# Designing a minibinder against a HicB family protein

The surface covered by the binder was made of a helix, several neighbouring strands and a loop containing proline and glycine, with acidic side chains around the margins. It belonged to the target, a HicB family protein from Hyphomicrobiales. The starting design, a 67-residue minibinder, met this surface with its second and third helices.

Target sequence: MAKHYVLALLHKEDGAYGISFPDYPGVISGGTTFNDAVNRGANTLVFHLQSLAEDGLEIQLPRDAPEDAIAEMTEEEFANAMPALIEIDFPGKSVRVNVSIEEGLLGQIDNAARMTGESRSAFLARAARERLRA

Starting binder sequence: EFDYKEFKRAMEEIFRRFGTSPENRRELEKLMQTFYREMRESGGLSPKLYRFFVRNFRRYFERKRRQ

Predicted complex (target, then binder):
């Protein structure tokens, strides 16, 4: 895994905090404190990047010039957001492995993966991460 | 206050404009999966944050289109 700083934008609204990542627009989170927002946001970003890696999709690095993302903001957006650089552990390259799985369970895995639009590999890696986090 | 119809329409337009290549479509779908998972867990975002999100999506894919 490699560490990169990623630009995040913190949004204070109505006694809570939101967080977004301009270079990863589907990644947002929030919390009642800024720490909750940052921690949950970082976890969501890492989860997203891992999901990309498991599906064999390219993981784009953040832009070299984070000021470009700030320059794109409207005056209203800039006035209502606090930029922050957050350290993120980017996933490593996928490696091929061979595993043996009982065929009934494999069928269940494949059915579940299909229902959520994930590959077999993505399902297995996500399940392993959940198990390792417990 | 928040206009969910306008949000949905904007996101549908982004999918139609930028989801034409298989790679862009897959990336769009992954980003939306991540977004919807978080929305279900958090219970939603403020109206300002939803608008900011739509703008970020549009900005991101406009940059990719121009490269």
């Amino acid at each position: 895994m490699a560490k990169h700083y990623v630009l995040a934008l913190l949004h204070k609204e109505d006694g809570a905090y939101g967080i977004s990542f301009p270079d990863y627009p589907g990644v947002i989170s929030g919390g009642t404190t800024f720490n909750d927002a940052v921690n949950r946001g970082a976890n969501t970003l890492v989860f997203h990047l891992q999901s990309l890696a498991e599906d064999g999709l390219e993981i784009q690095l953040p832009r070299d010039a984070p000021e470009d993302a700030i320059a794109e903001m409207t005056e209203e957006e800039f006035a209502n957001a606090m930029p922050a650089l957050i350290e993120i552990d980017f996933p490593g390259k996928s490696v091929r492995v061979n595993v043996s799985i009982e065929e009934g369970l494999l069928g269940q895995i494949d059915n579940a993966a299909r229902m959520t639009g994930e590959s077999r590999s993505a399902f297995l890696a996500r399940a392993a991460r959940e198990r390792l986090r417990a | 206050e928040f206009d969910y119809k306008e949000f949905k329409r904007a996101m549908e337009e982004i999918f139609r404009r930028f989801g034409t290549s298989p790679e862009n479509r897959r990336e769009l779908e992954k980003l939306m999966q991540t977004f919807y998972r978080e929305m279900r867990e958090s219970g939603g975002l403020s109206p300002k944050l939803y608008r900011f999100f739509v703008r970020n999506f549009r900005r991101y894919f406009e940059r990719k289109r121009r490269q």

Binder helix 2 lay against the target helix bearing F47, H48 and D55, while binder helix 3 reached from target H11 and E13 to E72 and E77. Both touched the target segment from P25 to I28. All structures and effects on binding described here were predicted by computation, and none was measured. Each variant was made from the best design so far, called the reference, and its mutations were kept only if it came out ahead.

1. The first variant combined M39I, S42A and K48F. In binder helix 2, M39 had no stable target contact and S42 grazed target R40, while K48 in helix 3 rested on target E13. The variant scored above the starting design and became the reference. The pose shifted, and F48 spread across target E13, A16, Y17 and G18, whereas I39 and A42 gained nothing. The ring probably covered this strand surface better than lysine, although its effect was not isolated.

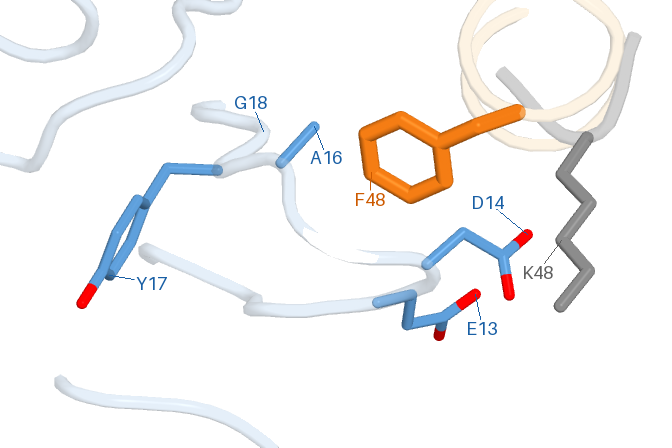
K48F beside target E13, A16, Y17 and G18, with the old binder laid onto the new pose, the old side chain gray, the new one orange and target residues blue. Dashes in these pictures mark polar contacts in a single prediction; the discussion ignores those that don't recur across predictions.

2. E27S and F35V both altered binder helix 2, where E27 made no lasting target contact and F35 lay against target I28. This pair came out far behind in the prediction. The binder could not be placed reliably, so new contacts could not be read. Valine may have been too short to replace the ring against I28.

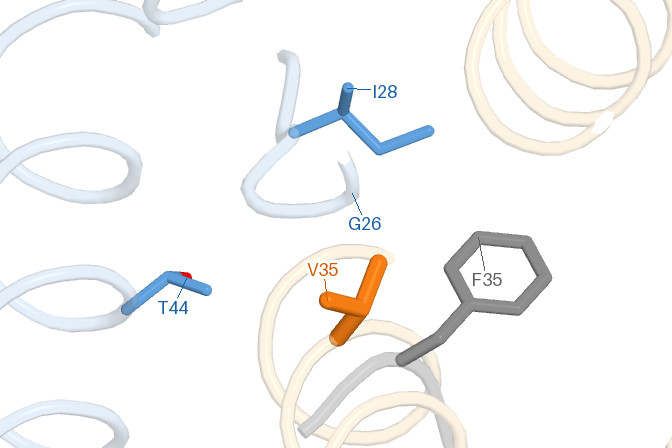
F35V with target G26, I28 and T44.

3. E27M replaced the same free glutamate, and F57I replaced a helix 3 ring that only brushed target G26. The result was about level with the reference, which was retained. M27 found no steady partner and I57 brushed G26 in turn, suggesting that neither position contributed much in this pose.

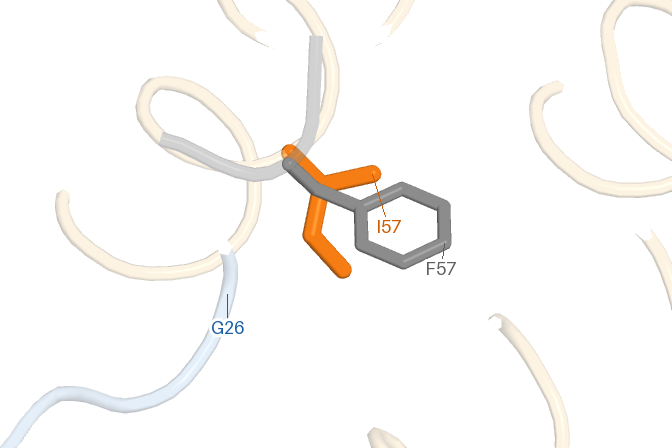
F57I next to target G26.

4. Q33M, R37W and F48V changed residues on both contacting helices. Binder Q33 had hydrogen-bonded to the backbone of target G117, R37 had leaned on target F47, and F48 had covered the target patch around G18. The variant scored far below the reference. No dependable pose emerged. Reduced coverage at position 48 or crowding by tryptophan could have been responsible.

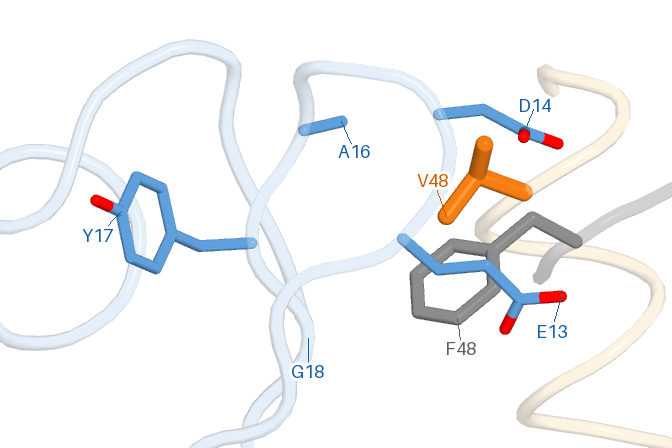
F48V with target E13, A16, Y17 and G18.

5. The next set was R37E, F48L, N56S and F57L. Binder R37, F48 and F57 had the contacts just described, and N56 in helix 3 hydrogen-bonded to target S20 and touched I28. The prediction put this variant behind. E37 still met target F47, and S56 and L57 contacted target G26, but L48 reached only target E13 and A16. A smaller footprint on the strands was one plausible cost.

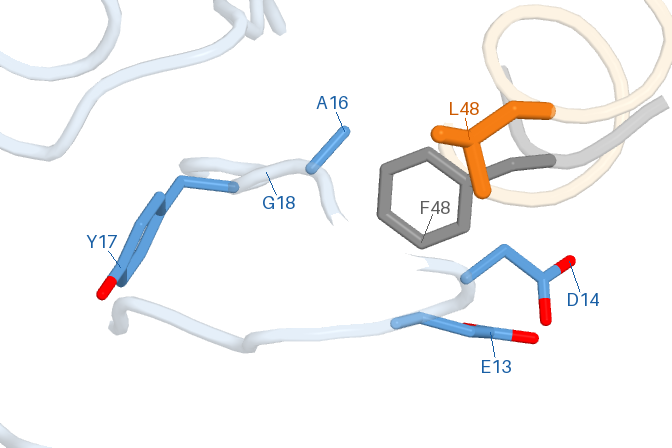
F48L beside target E13, A16, Y17 and G18.

6. K30H and Q33K in helix 2 were joined by F52H and Y60F in helix 3. Binder K30 had formed a salt bridge with target D55, Q33 had bonded to target G117, F52 had lain among target H11, G18, I19, S20 and I28, and Y60 had covered target P25. The variant came out ahead, and all four mutations were carried forward. H30 hydrogen-bonded to target S51 and D55, and H52 to the backbone of target I19 and S29. K33 made only glancing contacts, F60 stayed on P25, and binder R26 gained a salt bridge to D55. Histidine may have suited these partly polar sites because its ring can both pack and form hydrogen bonds.

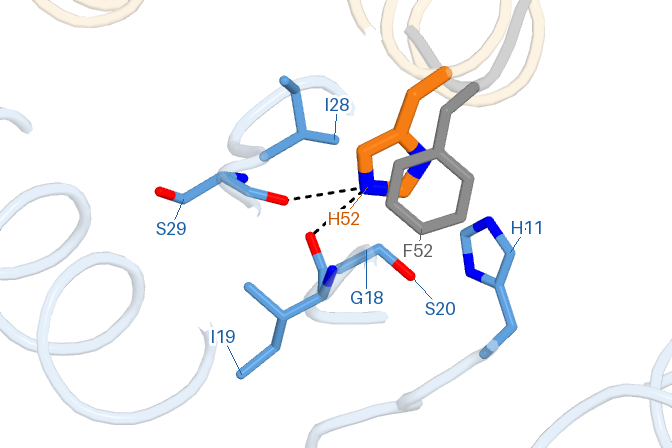
F52H among target H11, G18, I19, S20, I28 and S29.

7. M32F changed a helix 2 residue with no steady target contact, and N56G changed one that touched target I28 and shared a backbone hydrogen bond with target G26. Together they scored below the reference. G56 only skimmed target P25 and G26, and binder F48 lost target A16 and Y17. The contacts could not separate the effect of the flexible glycine from that of added bulk at position 32.

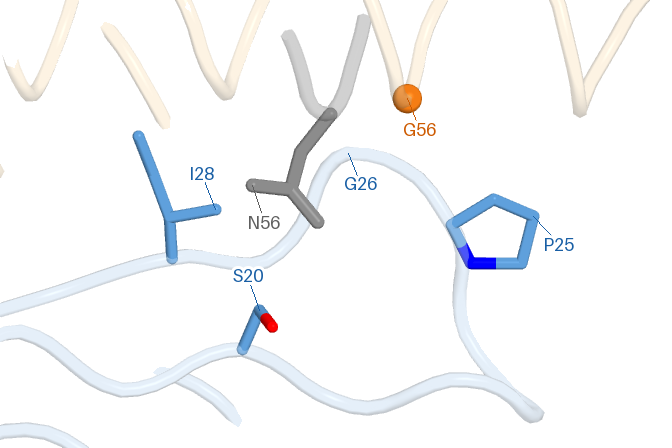
N56G with target S20, P25, G26 and I28.

8. D3T, at a binder loop position without target contacts, accompanied L31V in helix 2, where leucine sat against target G26, V27 and H48. This variant fell behind in the prediction. V31 retained only G26. The shorter, β-branched side chain probably filled the space between the target's loop and helix less well.

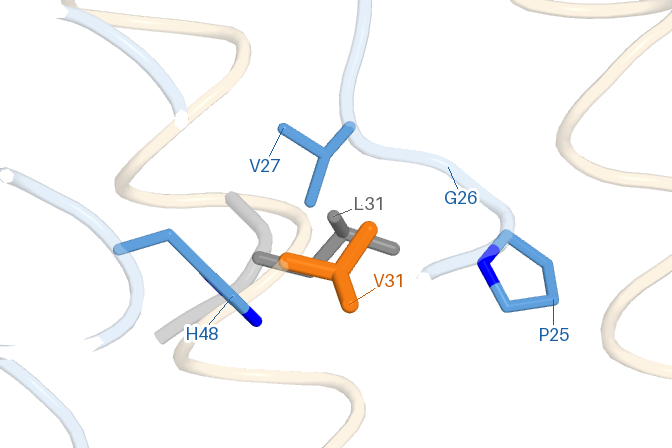
L31V near target P25, G26, V27 and H48.

9. F15L altered a helix 1 residue that had no regular target partner, while E27L altered one that now grazed target L57. The pair scored below the reference. L27 settled against target L52, but binder L31 lost target V27. The new hydrophobic contact may have disturbed its neighbour, or the smaller residue at position 15 may have loosened the binder's own fold.

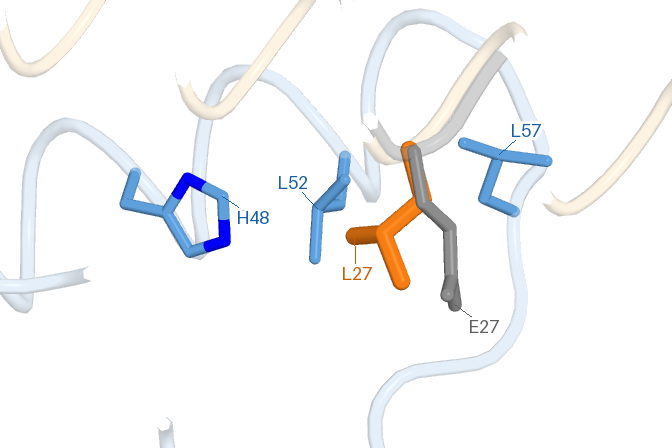
E27L with target H48, L52 and L57.

10. E27L was next combined with L28I and E41Q, all in helix 2. Of the original residues, only E27 approached the target, lightly, at L57. The combination came out far behind. L27 and Q41 scarcely reached target L52 and R40, respectively. Binder L31 lost target V27, F35 lost target I28, and E38 lost its hydrogen bond to target T44, which suggested a poorer seating of the whole helix.

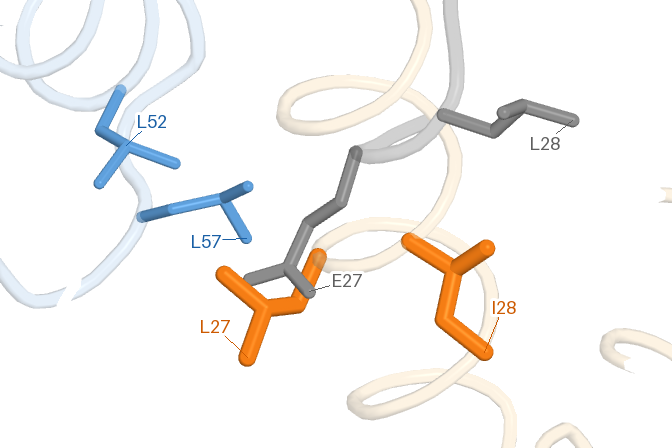
E27L and L28I with target L52 and L57.

11. This variant carried L31T, H52F, R55V and F60L. Binder L31 had spanned target G26, V27 and H48, H52 had bonded to the target's strand backbone, R55 had paired with target E13, and F60 had rested on target P25. It scored far below the reference. T31 reached only G26, and F52 packed without the histidine's hydrogen bonds. V55 touched target E77, and L60 remained on P25. Losses of packing and of polar contacts probably added together.

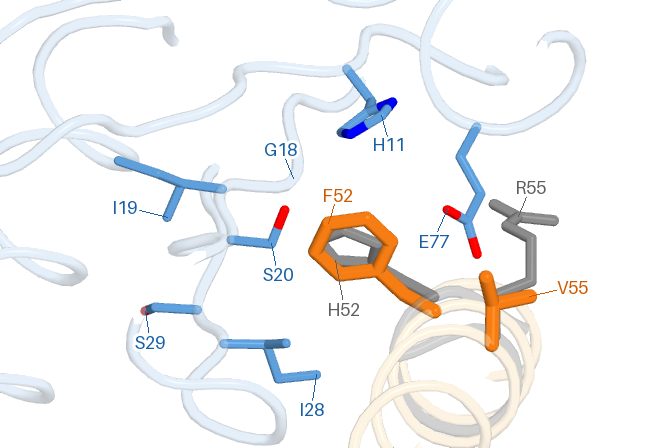
H52F and R55V with target H11, I19, I28, S29 and E77.

12. L31R, F35N and E38S were made along with F57V. Binder L31 and F35 had covered target G26 to I28, E38 had hydrogen-bonded to target S29 and T44, and F57 had skimmed G26. The prediction placed the variant far behind. R31 and N35 bonded to the target backbone, S38 kept S29 but not T44, and V57 changed little. The new hydrogen bonds apparently did not repay the loss of hydrophobic cover, perhaps because polar groups must shed water to make them.

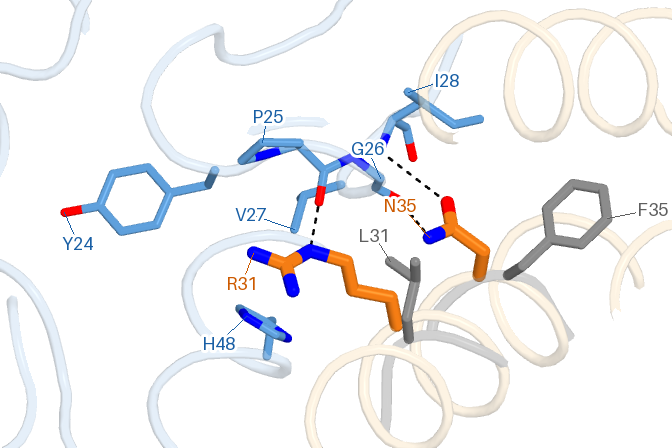
L31R and F35N beside target P25, G26, I28 and H48.

13. R26K, L31V, N56L and F57L came together. Binder R26 in helix 2 had held target D55 through both side chain and backbone, and the other three had each contacted target G26, F57 only faintly. The variant ended far below the reference. In a shifted pose, K26 kept only target L57, V31 kept only G26, and L56 and L57 of the binder met target P25. Lysine preserved the charge but not the bonds to D55, a likely cost alongside the shortening at position 31.

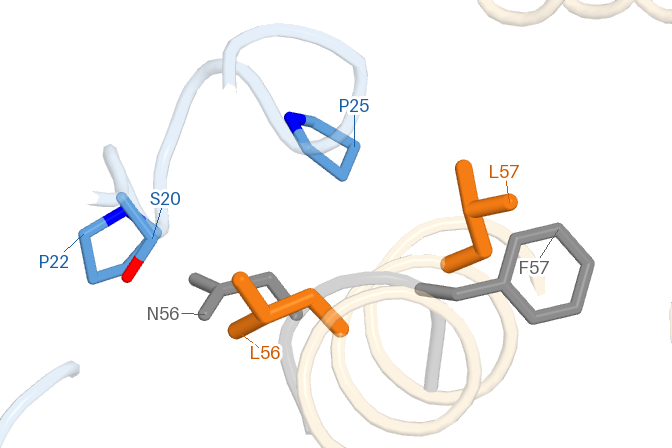
N56L and F57L with target S20, P22 and P25, the old binder laid onto the new pose.

14. M11E, E27L, R59A and R63W involved all three helices. Binder M11 had no steady target contact, E27 grazed target L57, R59 paired with target E77, and R63 bonded to the backbone of target P22 while lying on P25. This set came out far behind in the prediction. W63 kept only P25, A59 and L27 made marginal contacts, and E11 made none. Removing the arginines' polar bonds probably hurt, and a charge at position 11 may have destabilized the fold.

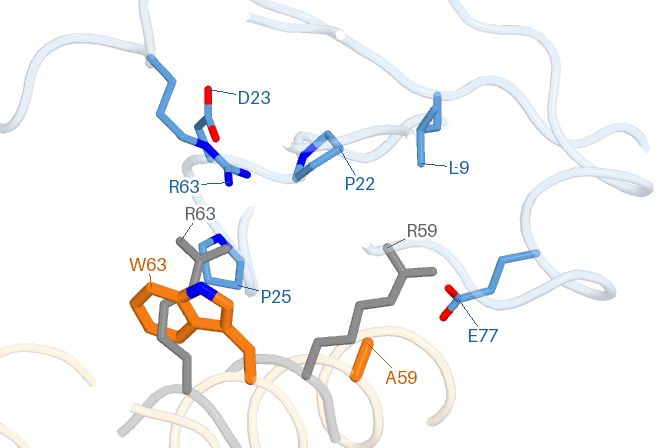
R63W and R59A with target P22, D23, P25, R63 and E77.

15. K5E, at a helix 1 position without a target partner, was paired with N56G, which removed the asparagine contacting target G26 and I28. The variant scored above the reference and replaced it. E5 made no stable contact and G56 only brushed target P25 and G26, but binder F48, L49 and F53 gained target H11, I28 and G26, respectively. Because N56G had fallen behind when paired with M32F, the accompanying mutation evidently mattered, in a way that direct contacts did not explain.

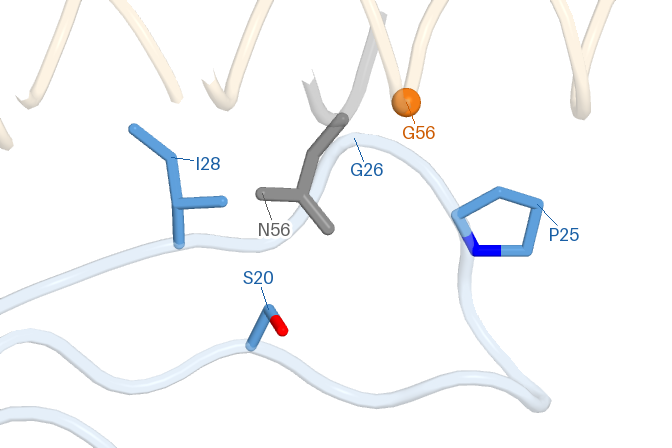
N56G beside target S20, P25, G26 and I28.

16. E27L and L31I changed helix 2, where E27 lightly touched target L52 and L57, and L31 lay on target G26 and H48. The prediction left this pair far behind. L27 met L52, I31 moved to target P25, and binder R59 and R63 lost their packing there. Isoleucine's different branching may have fitted poorly, although E27L had also appeared only in variants that fell behind.

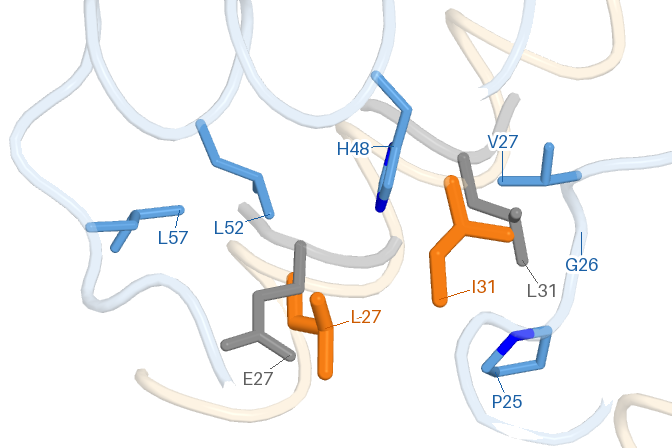
L31I and E27L with target P25, G26, H48, L52 and L57.

17. K33H was combined with R51H, F60E and R63H in helix 3. Binder K33 had bonded to the backbone of target G117, R51 had paired with target E13, F60 had covered target P25, and R63 had engaged target P22, D23, P25 and E72. The variant scored far below the reference. H33 gained contacts with target F47, T116 and E118, but the other three residues largely disengaged. Less positive charge facing an acidic surface, and less cover on the proline, probably outweighed that gain.

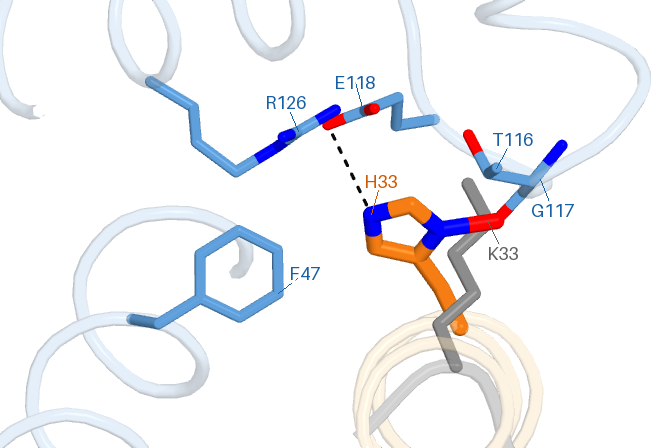
K33H with target F47, T116, G117 and E118.

18. E23D, G56E and R63L replaced a helix 2 glutamate grazing target L57, the glycine near target P25 and G26, and the arginine bonded to target P22, D23 and E72. This variant came out far behind. D23 changed little and E56 hydrogen-bonded to target S20 and G26, but L63 kept only P25, and binder R59 lost its bonds to target E72 and E77. The loss of this polar network was a likely cause.

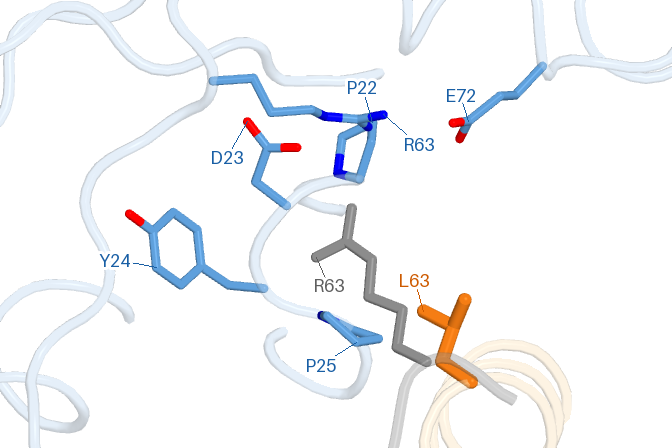
R63L near target P22, D23, P25, R63 and E72.

The best design was variant 15, which scored far above the start and had a confidently predicted interface. It carried K5E, K30H, Q33K, M39I, S42A, K48F, F52H, N56G and Y60F.

Final binder sequence: EFDYEEFKRAMEEIFRRFGTSPENRRELEHLMKTFYREIREAGGLSPFLYRHFVRGFRRFFERKRRQ

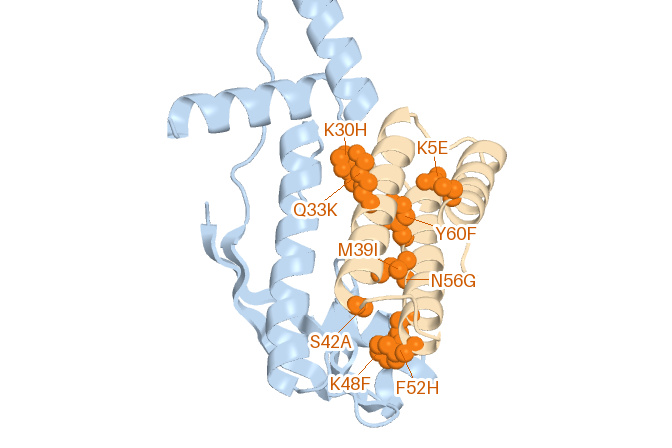
The final complex, with the target pale blue, the binder pale orange and the side chains that differ from the start as orange spheres.

Because mutations always came in groups, preferences at single positions remained inferences. On binder helix 2, the predictions favored leucine at 31 against target G26 and H48, and phenylalanine at 35 against target I28. Around this hydrophobic centre they favored hydrogen-bonding side chains: R26 and H30 toward target D55, and E38 toward target S29, R40 and T44. On helix 3 they favored rings, with F48 and H52 on the target strands and F60 on target P25, together with arginines at 51, 59 and 63 facing target E13, E77 and E72. Glycine at 56 was acceptable in the right company.

The changes to avoid, on these predictions, were β-branched or polar residues at binder position 31, smaller side chains at 35 and 48, leucine at 27, and removal of the arginines that met the target's acidic margins. New contacts elsewhere repeatedly failed to make up for such changes.